Our target is a nucleic acid-binding protein from Thermococcus, or possibly one domain of it. The site is a mostly helical surface, edged by loops, where hydrophobic and charged side chains lie close together.

Here is the target: MTSLFLDSNVIIEFAKDNPRAVELLEHIFKHSFTAFVNGIVYSEVFFIFIKAKTGKSYWELKKNKSLVKETAEEFLKSLFPMLSIPNFLEVTSEIILLSIEVSRKYGLLPNDALILATCKFYGIKYLVSLDDDFKEACKKEGIVLIDSVEKLKEELTERGIPAKGDKKT

And here is the starting design, a helical minibinder of 69 residues: NRRRIRELKGQIEELLSVLREKFREKGYAEAIYKLIKKAAEEVFKSSDVEEYEKKKLFLEQTLNKLFYN

Every structure we discuss, and every gain or loss in binding, comes from computation rather than measurement. Each trial makes replacements in the binder and is compared with the reference, the best design so far.

We begin in the binder's second helix, with leucine in place of Ile32 and aspartate in place of Ala39. Neither has known contacts, since the starting design cannot be placed reliably on the target. Predicted binding after these replacements is reduced. The variant has no dependable placement either, so contacts offer no explanation.

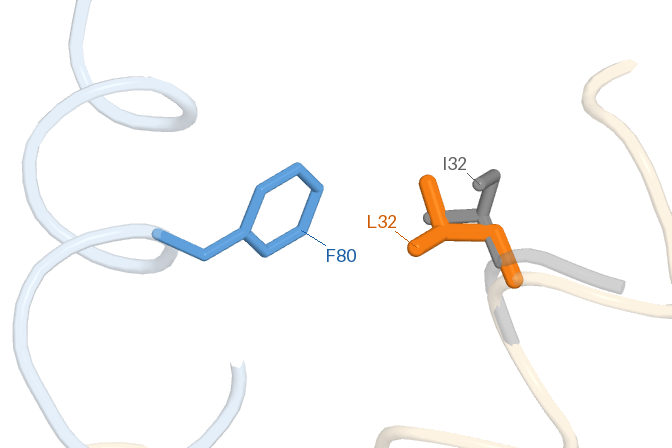
Leucine in place of Ile32 near target Phe80, with the old binder laid onto the new pose; old side chains are gray, new ones orange and target residues blue. These views use one predicted model apiece and draw its polar contacts as dashes; some don't hold up in repeat predictions, and the text doesn't count them.

In the same helix, we try arginine in place of Lys38, again with no contacts to go on. The computed verdict is improved binding, and this becomes the reference. The binder now has a defined position, with Arg38 lying against the target's Glu26 in a salt bridge. Arginine's broad charged group may pair with that carboxylate better than lysine's small tip.

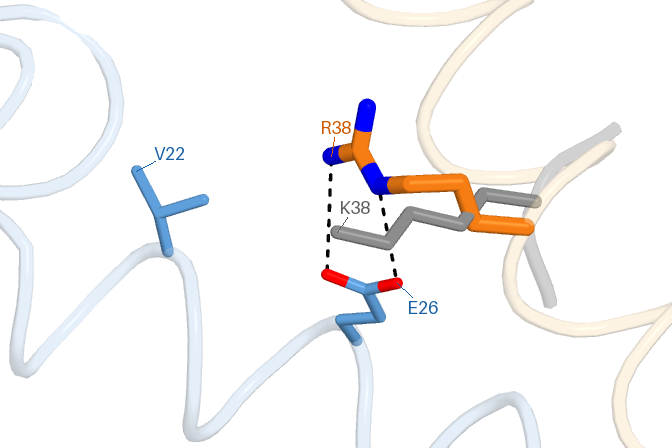
Arginine in place of Lys38, with target Val22 and Glu26.

Next door, we put proline in place of Ala39, which rests on the target's Phe29 and Lys30. Edited this way, the binder is expected to bind less strongly. Proline keeps both contacts and adds target Glu26, while binder Leu35 reaches target Leu25. These gains do not explain the decline, though proline can strain a helix.

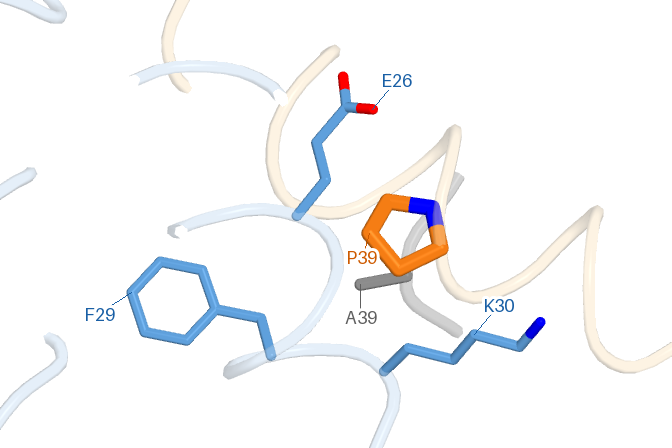
Proline in place of Ala39, with target Glu26, Phe29 and Lys30.

Now we pair proline in place of Ala39 with glutamine in place of Lys55, a third-helix residue that hydrogen bonds to the backbone of target Phe29 and Lys30. The pair is a predicted improvement and is carried forward. Proline packs as in the previous trial, while Gln55 only grazes target Phe29, Lys30 and Ser32. So glutamine makes the difference, at least alongside proline, perhaps by removing a positive charge near the target's Lys30.

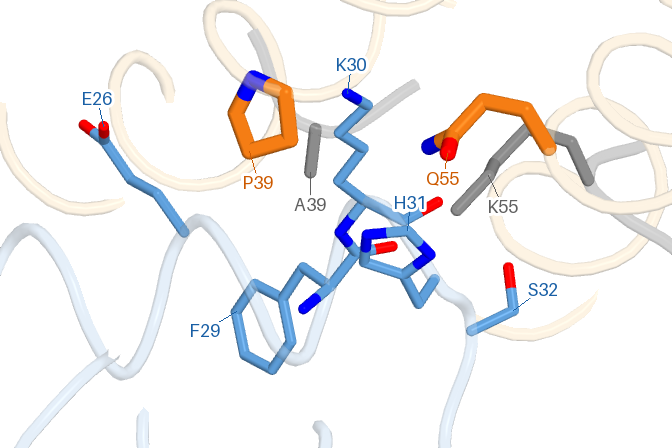
Proline in place of Ala39 and glutamine in place of Lys55, with target Glu26 and Phe29 through Ser32.

Staying in the third helix, we try threonine in place of Lys54 and lysine in place of Leu66. Lys54 has a backbone hydrogen bond to target Ser32, and Leu66 sits on target Pro81 and Ile85. Modelled binding falls sharply, and the binder can no longer be placed reliably. A charge on that hydrophobic patch may be costly, but we cannot separate the two replacements.

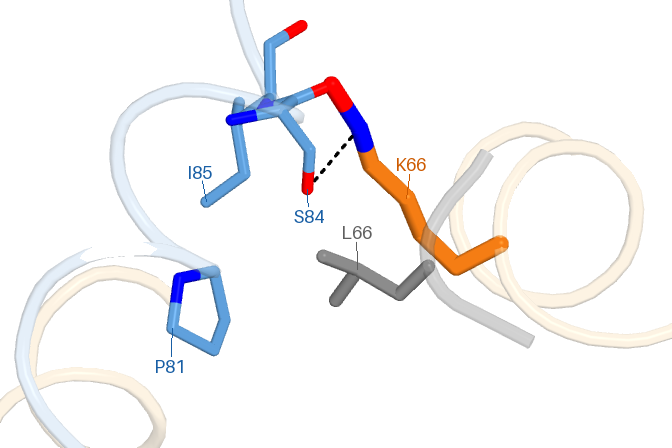
Lysine in place of Leu66, with target Pro81, Ser84 and Ile85.

Back in the second helix, we put glutamine in place of Ala31, which just brushes the target's Phe14. The predicted verdict is stronger binding, and we keep it. Gln31 lies against Phe14 and hydrogen bonds to its backbone, and binder Lys65 gains contact with target Ile85. Glutamine seems to offer both the reach and the hydrogen bond donor that alanine lacks.

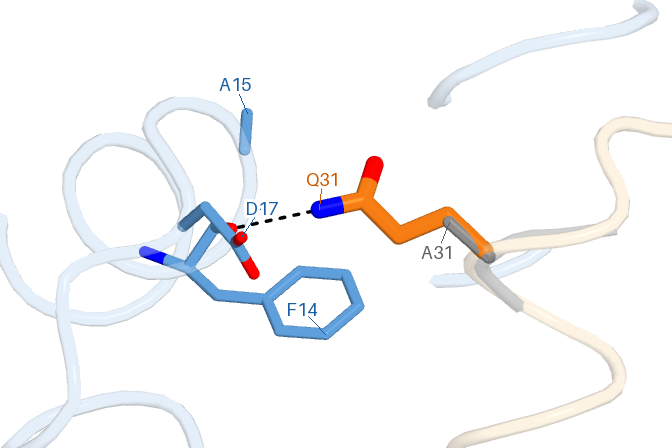
Glutamine in place of Ala31, with target Phe14, Ala15 and Asp17.

Take valine in place of Leu66, the leucine on target Pro81 and Ile85. With this replacement the binder should, by computation, bind about as strongly, so the reference stands. Valine touches target Ser84 instead, and binder Lys65 loses its packing on Ile85. A somewhat smaller hydrophobic side chain appears tolerable here.

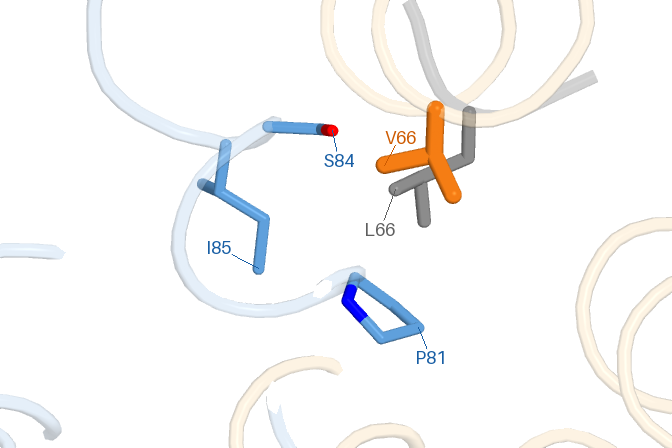
Valine in place of Leu66, with target Pro81, Ser84 and Ile85.

The next trial has valine in place of Leu35 and methionine in place of Lys65. From the second helix, Leu35 touches target Phe14, Leu25, Glu26, Phe29 and Met82. From the third, Lys65 lies on target Ile85 and hydrogen bonds to its backbone and to Asn87. Together they are a large predicted setback, leaving no trustworthy placement. Methionine cannot make lysine's hydrogen bonds, and valine suits helices poorly, so either could be responsible.

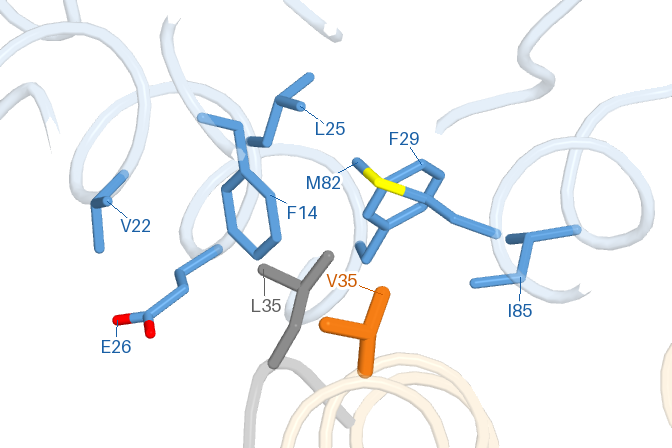
Valine in place of Leu35, with target residues including Phe14, Leu25, Phe29 and Met82.

In the first helix, we try glycine in place of Lys26, which only skims the target's Lys77. Computed binding after this replacement is reduced, although Gly26 gains a backbone hydrogen bond to Lys77. The contacts do not account for that; glycine may loosen the helix.

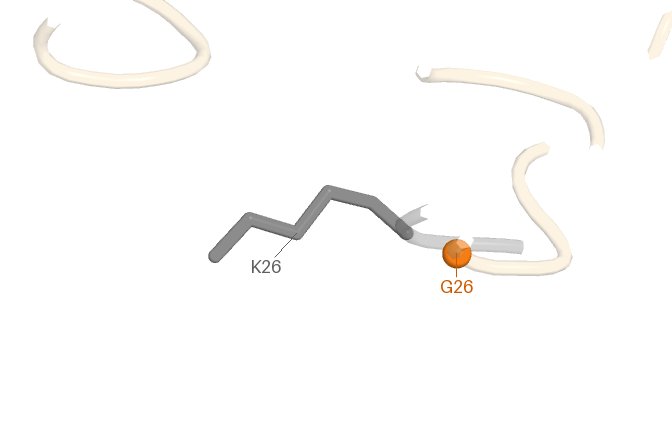
Glycine in place of Lys26, with no target residue close enough to draw.

We return to the contact with target Pro81 and Ile85, with tyrosine in place of Leu66. The modelled verdict is much weaker binding. The complex loses its defined arrangement, possibly because the ring is too bulky for a spot that accepts leucine and valine.

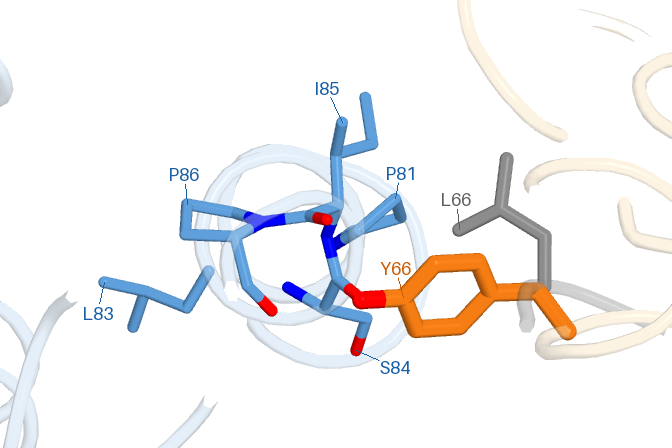
Tyrosine in place of Leu66, laid onto the earlier design's pose, with target Pro81 and Leu83 through Pro86.

Now come serine in place of Ala29 and alanine in place of Leu35. Ala29, in the loop before the second helix, shares a backbone-to-backbone hydrogen bond with target Lys77 and touches Ser78, while Leu35 spans the patch around target Phe14 and Met82. This binder is predicted to bind more strongly, and it becomes the reference. Ser29 preserves the loop contacts, and Ala35 touches only Phe14. Binder Ile32 gains target Leu79, while binder Leu66 lets go of Ile85. A smaller residue may let the helix settle differently, but neither replacement earns the credit alone.

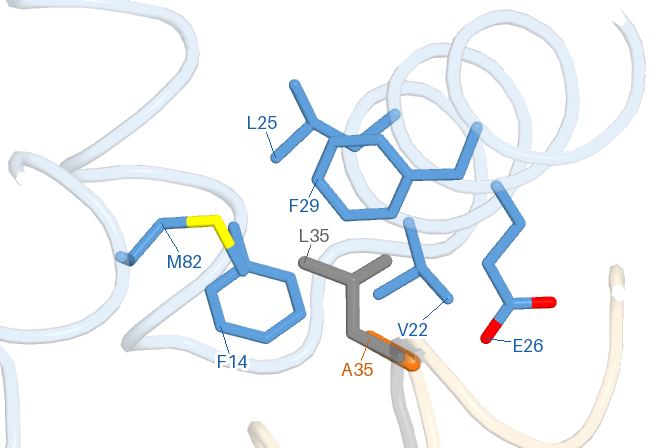
Alanine in place of Leu35, with target residues including Phe14, Leu25, Phe29 and Met82.

Next are phenylalanine in place of Tyr28, a loop residue on target Lys77 and Pro81, and arginine in place of Ala35, beside target Phe14. The predictions make this a major setback. Phe28 keeps tyrosine's contacts, and Arg35 touches target Phe14 and Val22 and forms salt bridges with Asp17 and Glu26. But binder Gln31 loses its hold on Phe14, and binder Ile32 loses Leu79. Arginine may be crowding its neighbours away, though the missing tyrosine hydroxyl could also matter.

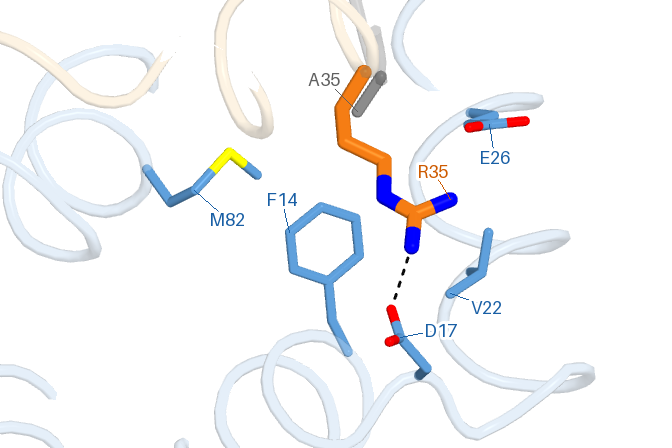
Arginine in place of Ala35, with target Phe14, Asp17, Val22, Glu26 and Met82.

Consider phenylalanine in place of Ile32, which nestles among the target's Phe14, Leu79, Pro81 and Met82. Expected binding drops steeply. The ring keeps Pro81 and Met82 and reaches Ile85, but gives up Phe14 and Leu79. It probably cannot fit the hollow that isoleucine fills.

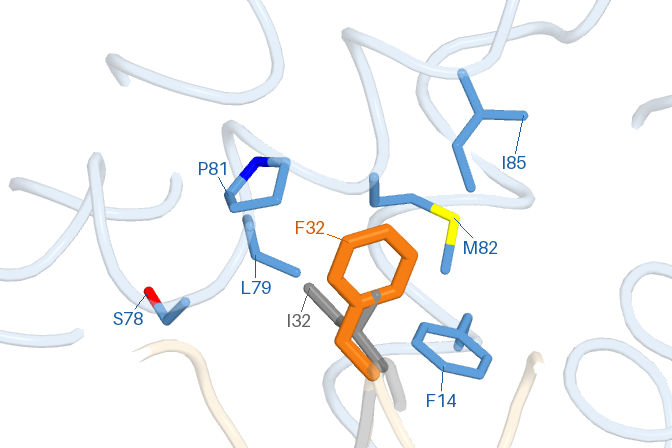
Phenylalanine in place of Ile32, with target residues including Phe14, Leu79, Pro81, Met82 and Ile85.

Beside it, we try aspartate in place of Gln31, which packs against target Phe14 and bonds to its backbone. The computed verdict is far weaker binding, with no reliable placement. Aspartate is shorter, cannot donate that hydrogen bond, and may be repelled by the target's Asp17.

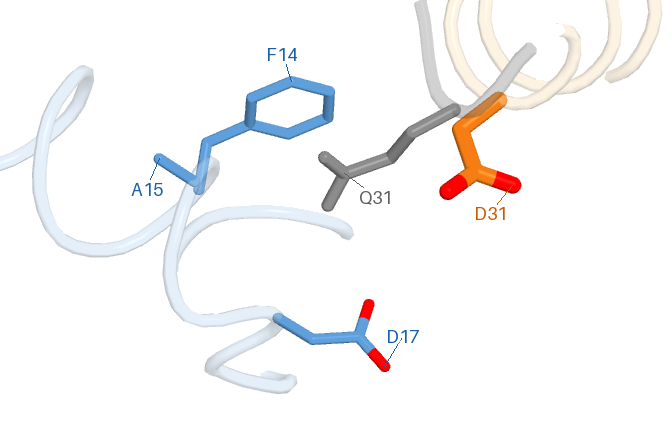
Aspartate in place of Gln31, laid onto the earlier design's pose, with target Phe14, Ala15 and Asp17.

Then we put alanine in place of Leu66, which now touches only target Pro81. So edited, the binder is predicted to bind less strongly. Ala66 makes no lasting contact, and binder Thr62 loses target Ile85, although binder Lys65 bonds to the backbone of target Pro86 and binder Phe67 finds target Leu76 and Phe80. Alanine seems too small to hold this end of the helix in position.

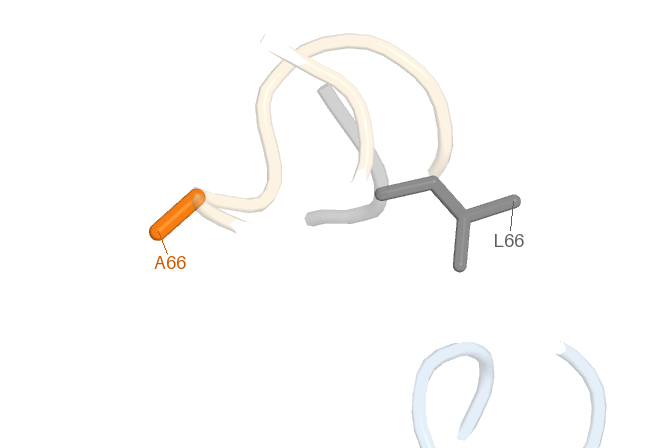
Alanine in place of Leu66, with the old binder laid onto the new pose and no target residue close enough to draw.

We next try lysine in place of Arg20, a first-helix residue with no stable target contact, and arginine in place of Lys54, with its backbone bond to target Ser32. In the model this is a wash, and the reference stays. Lys20 still makes no lasting contact and Arg54 keeps the bond, as we might expect when charge is conserved.

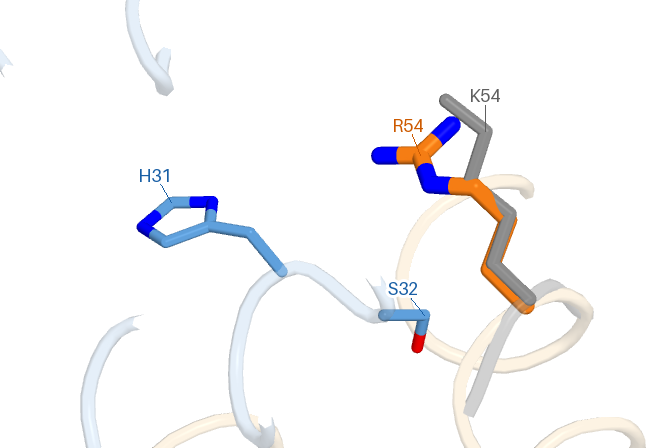
Arginine in place of Lys54, with target His31 and Ser32.

Another pair is arginine in place of Lys26, which grazes target Lys77, and tyrosine in place of Phe58, which lies on target Phe29 and Ile85 from the third helix. Predicted binding is greatly reduced. Arg26 still only grazes Lys77, but Tyr58 trades Ile85 for Ser32, and binder Lys54 loses its bond to that serine. The added hydroxyl is the likelier cause, though it is not tested alone.

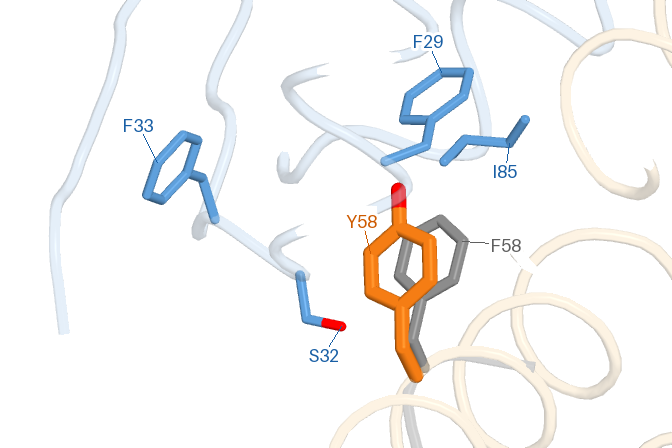
Tyrosine in place of Phe58, with target Phe29, Ser32, Phe33 and Ile85.

In the loop, we put aspartate in place of Ser29, which bonds backbone to backbone with target Lys77 and touches Ser78. The modelled verdict is weaker binding. Both contacts survive, but binder Ile32 loses target Leu79, suggesting that the charged side chain shifts the start of the helix.

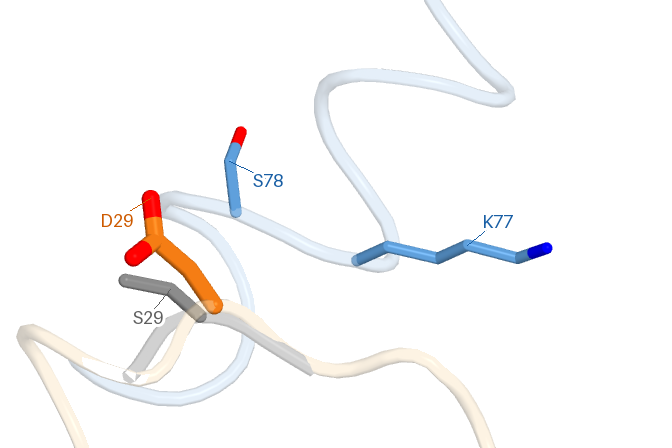
Aspartate in place of Ser29, with target Lys77 and Ser78.

The best design is therefore the one that combines Ser29, Gln31, Ala35, Arg38, Pro39 and Gln55. It is predicted to bind far better than the start, with a confidently modelled interface.

Its sequence is: NRRRIRELKGQIEELLSVLREKFREKGYSEQIYKAIKRPAEEVFKSSDVEEYEKQKLFLEQTLNKLFYN

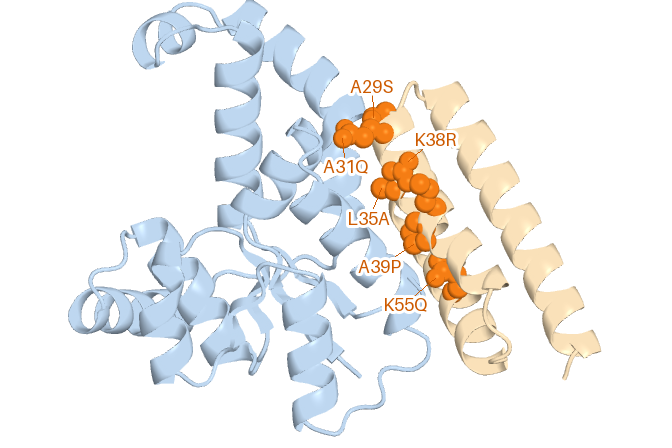
The final complex, with the target pale blue, the binder pale orange and side chains that differ from the start as orange spheres.

So what does this target want? The predictions favor close hydrophobic packing from two binder helices: Ile32 among target Phe14, Leu79, Pro81 and Met82, Phe58 on target Phe29 and Ile85, and a medium aliphatic residue at binder position 66 on Pro81. Binder Ile36 and Thr62 also cover Ile85, and Tyr28 rests on target Lys77 and Pro81.

Around that core, they favor polar anchors on the binder: Gln31 for the backbone of target Phe14, Arg38 for Glu26, Lys65 for Ile85 and Asn87, and lysine or arginine at position 54 for Ser32. They favor small, uncharged residues at binder positions 29 and 35, tested together, and proline at 39 only in the company of Gln55.

They disfavor aromatic rings at binder positions 32 and 66, alanine at 66, aspartate at 29 or 31, and glycine at 26. Arginine at 35 and tyrosine at 58 are suspect too, though each came with another replacement. In these models, a new contact is seldom worth having if the neighbours lose theirs.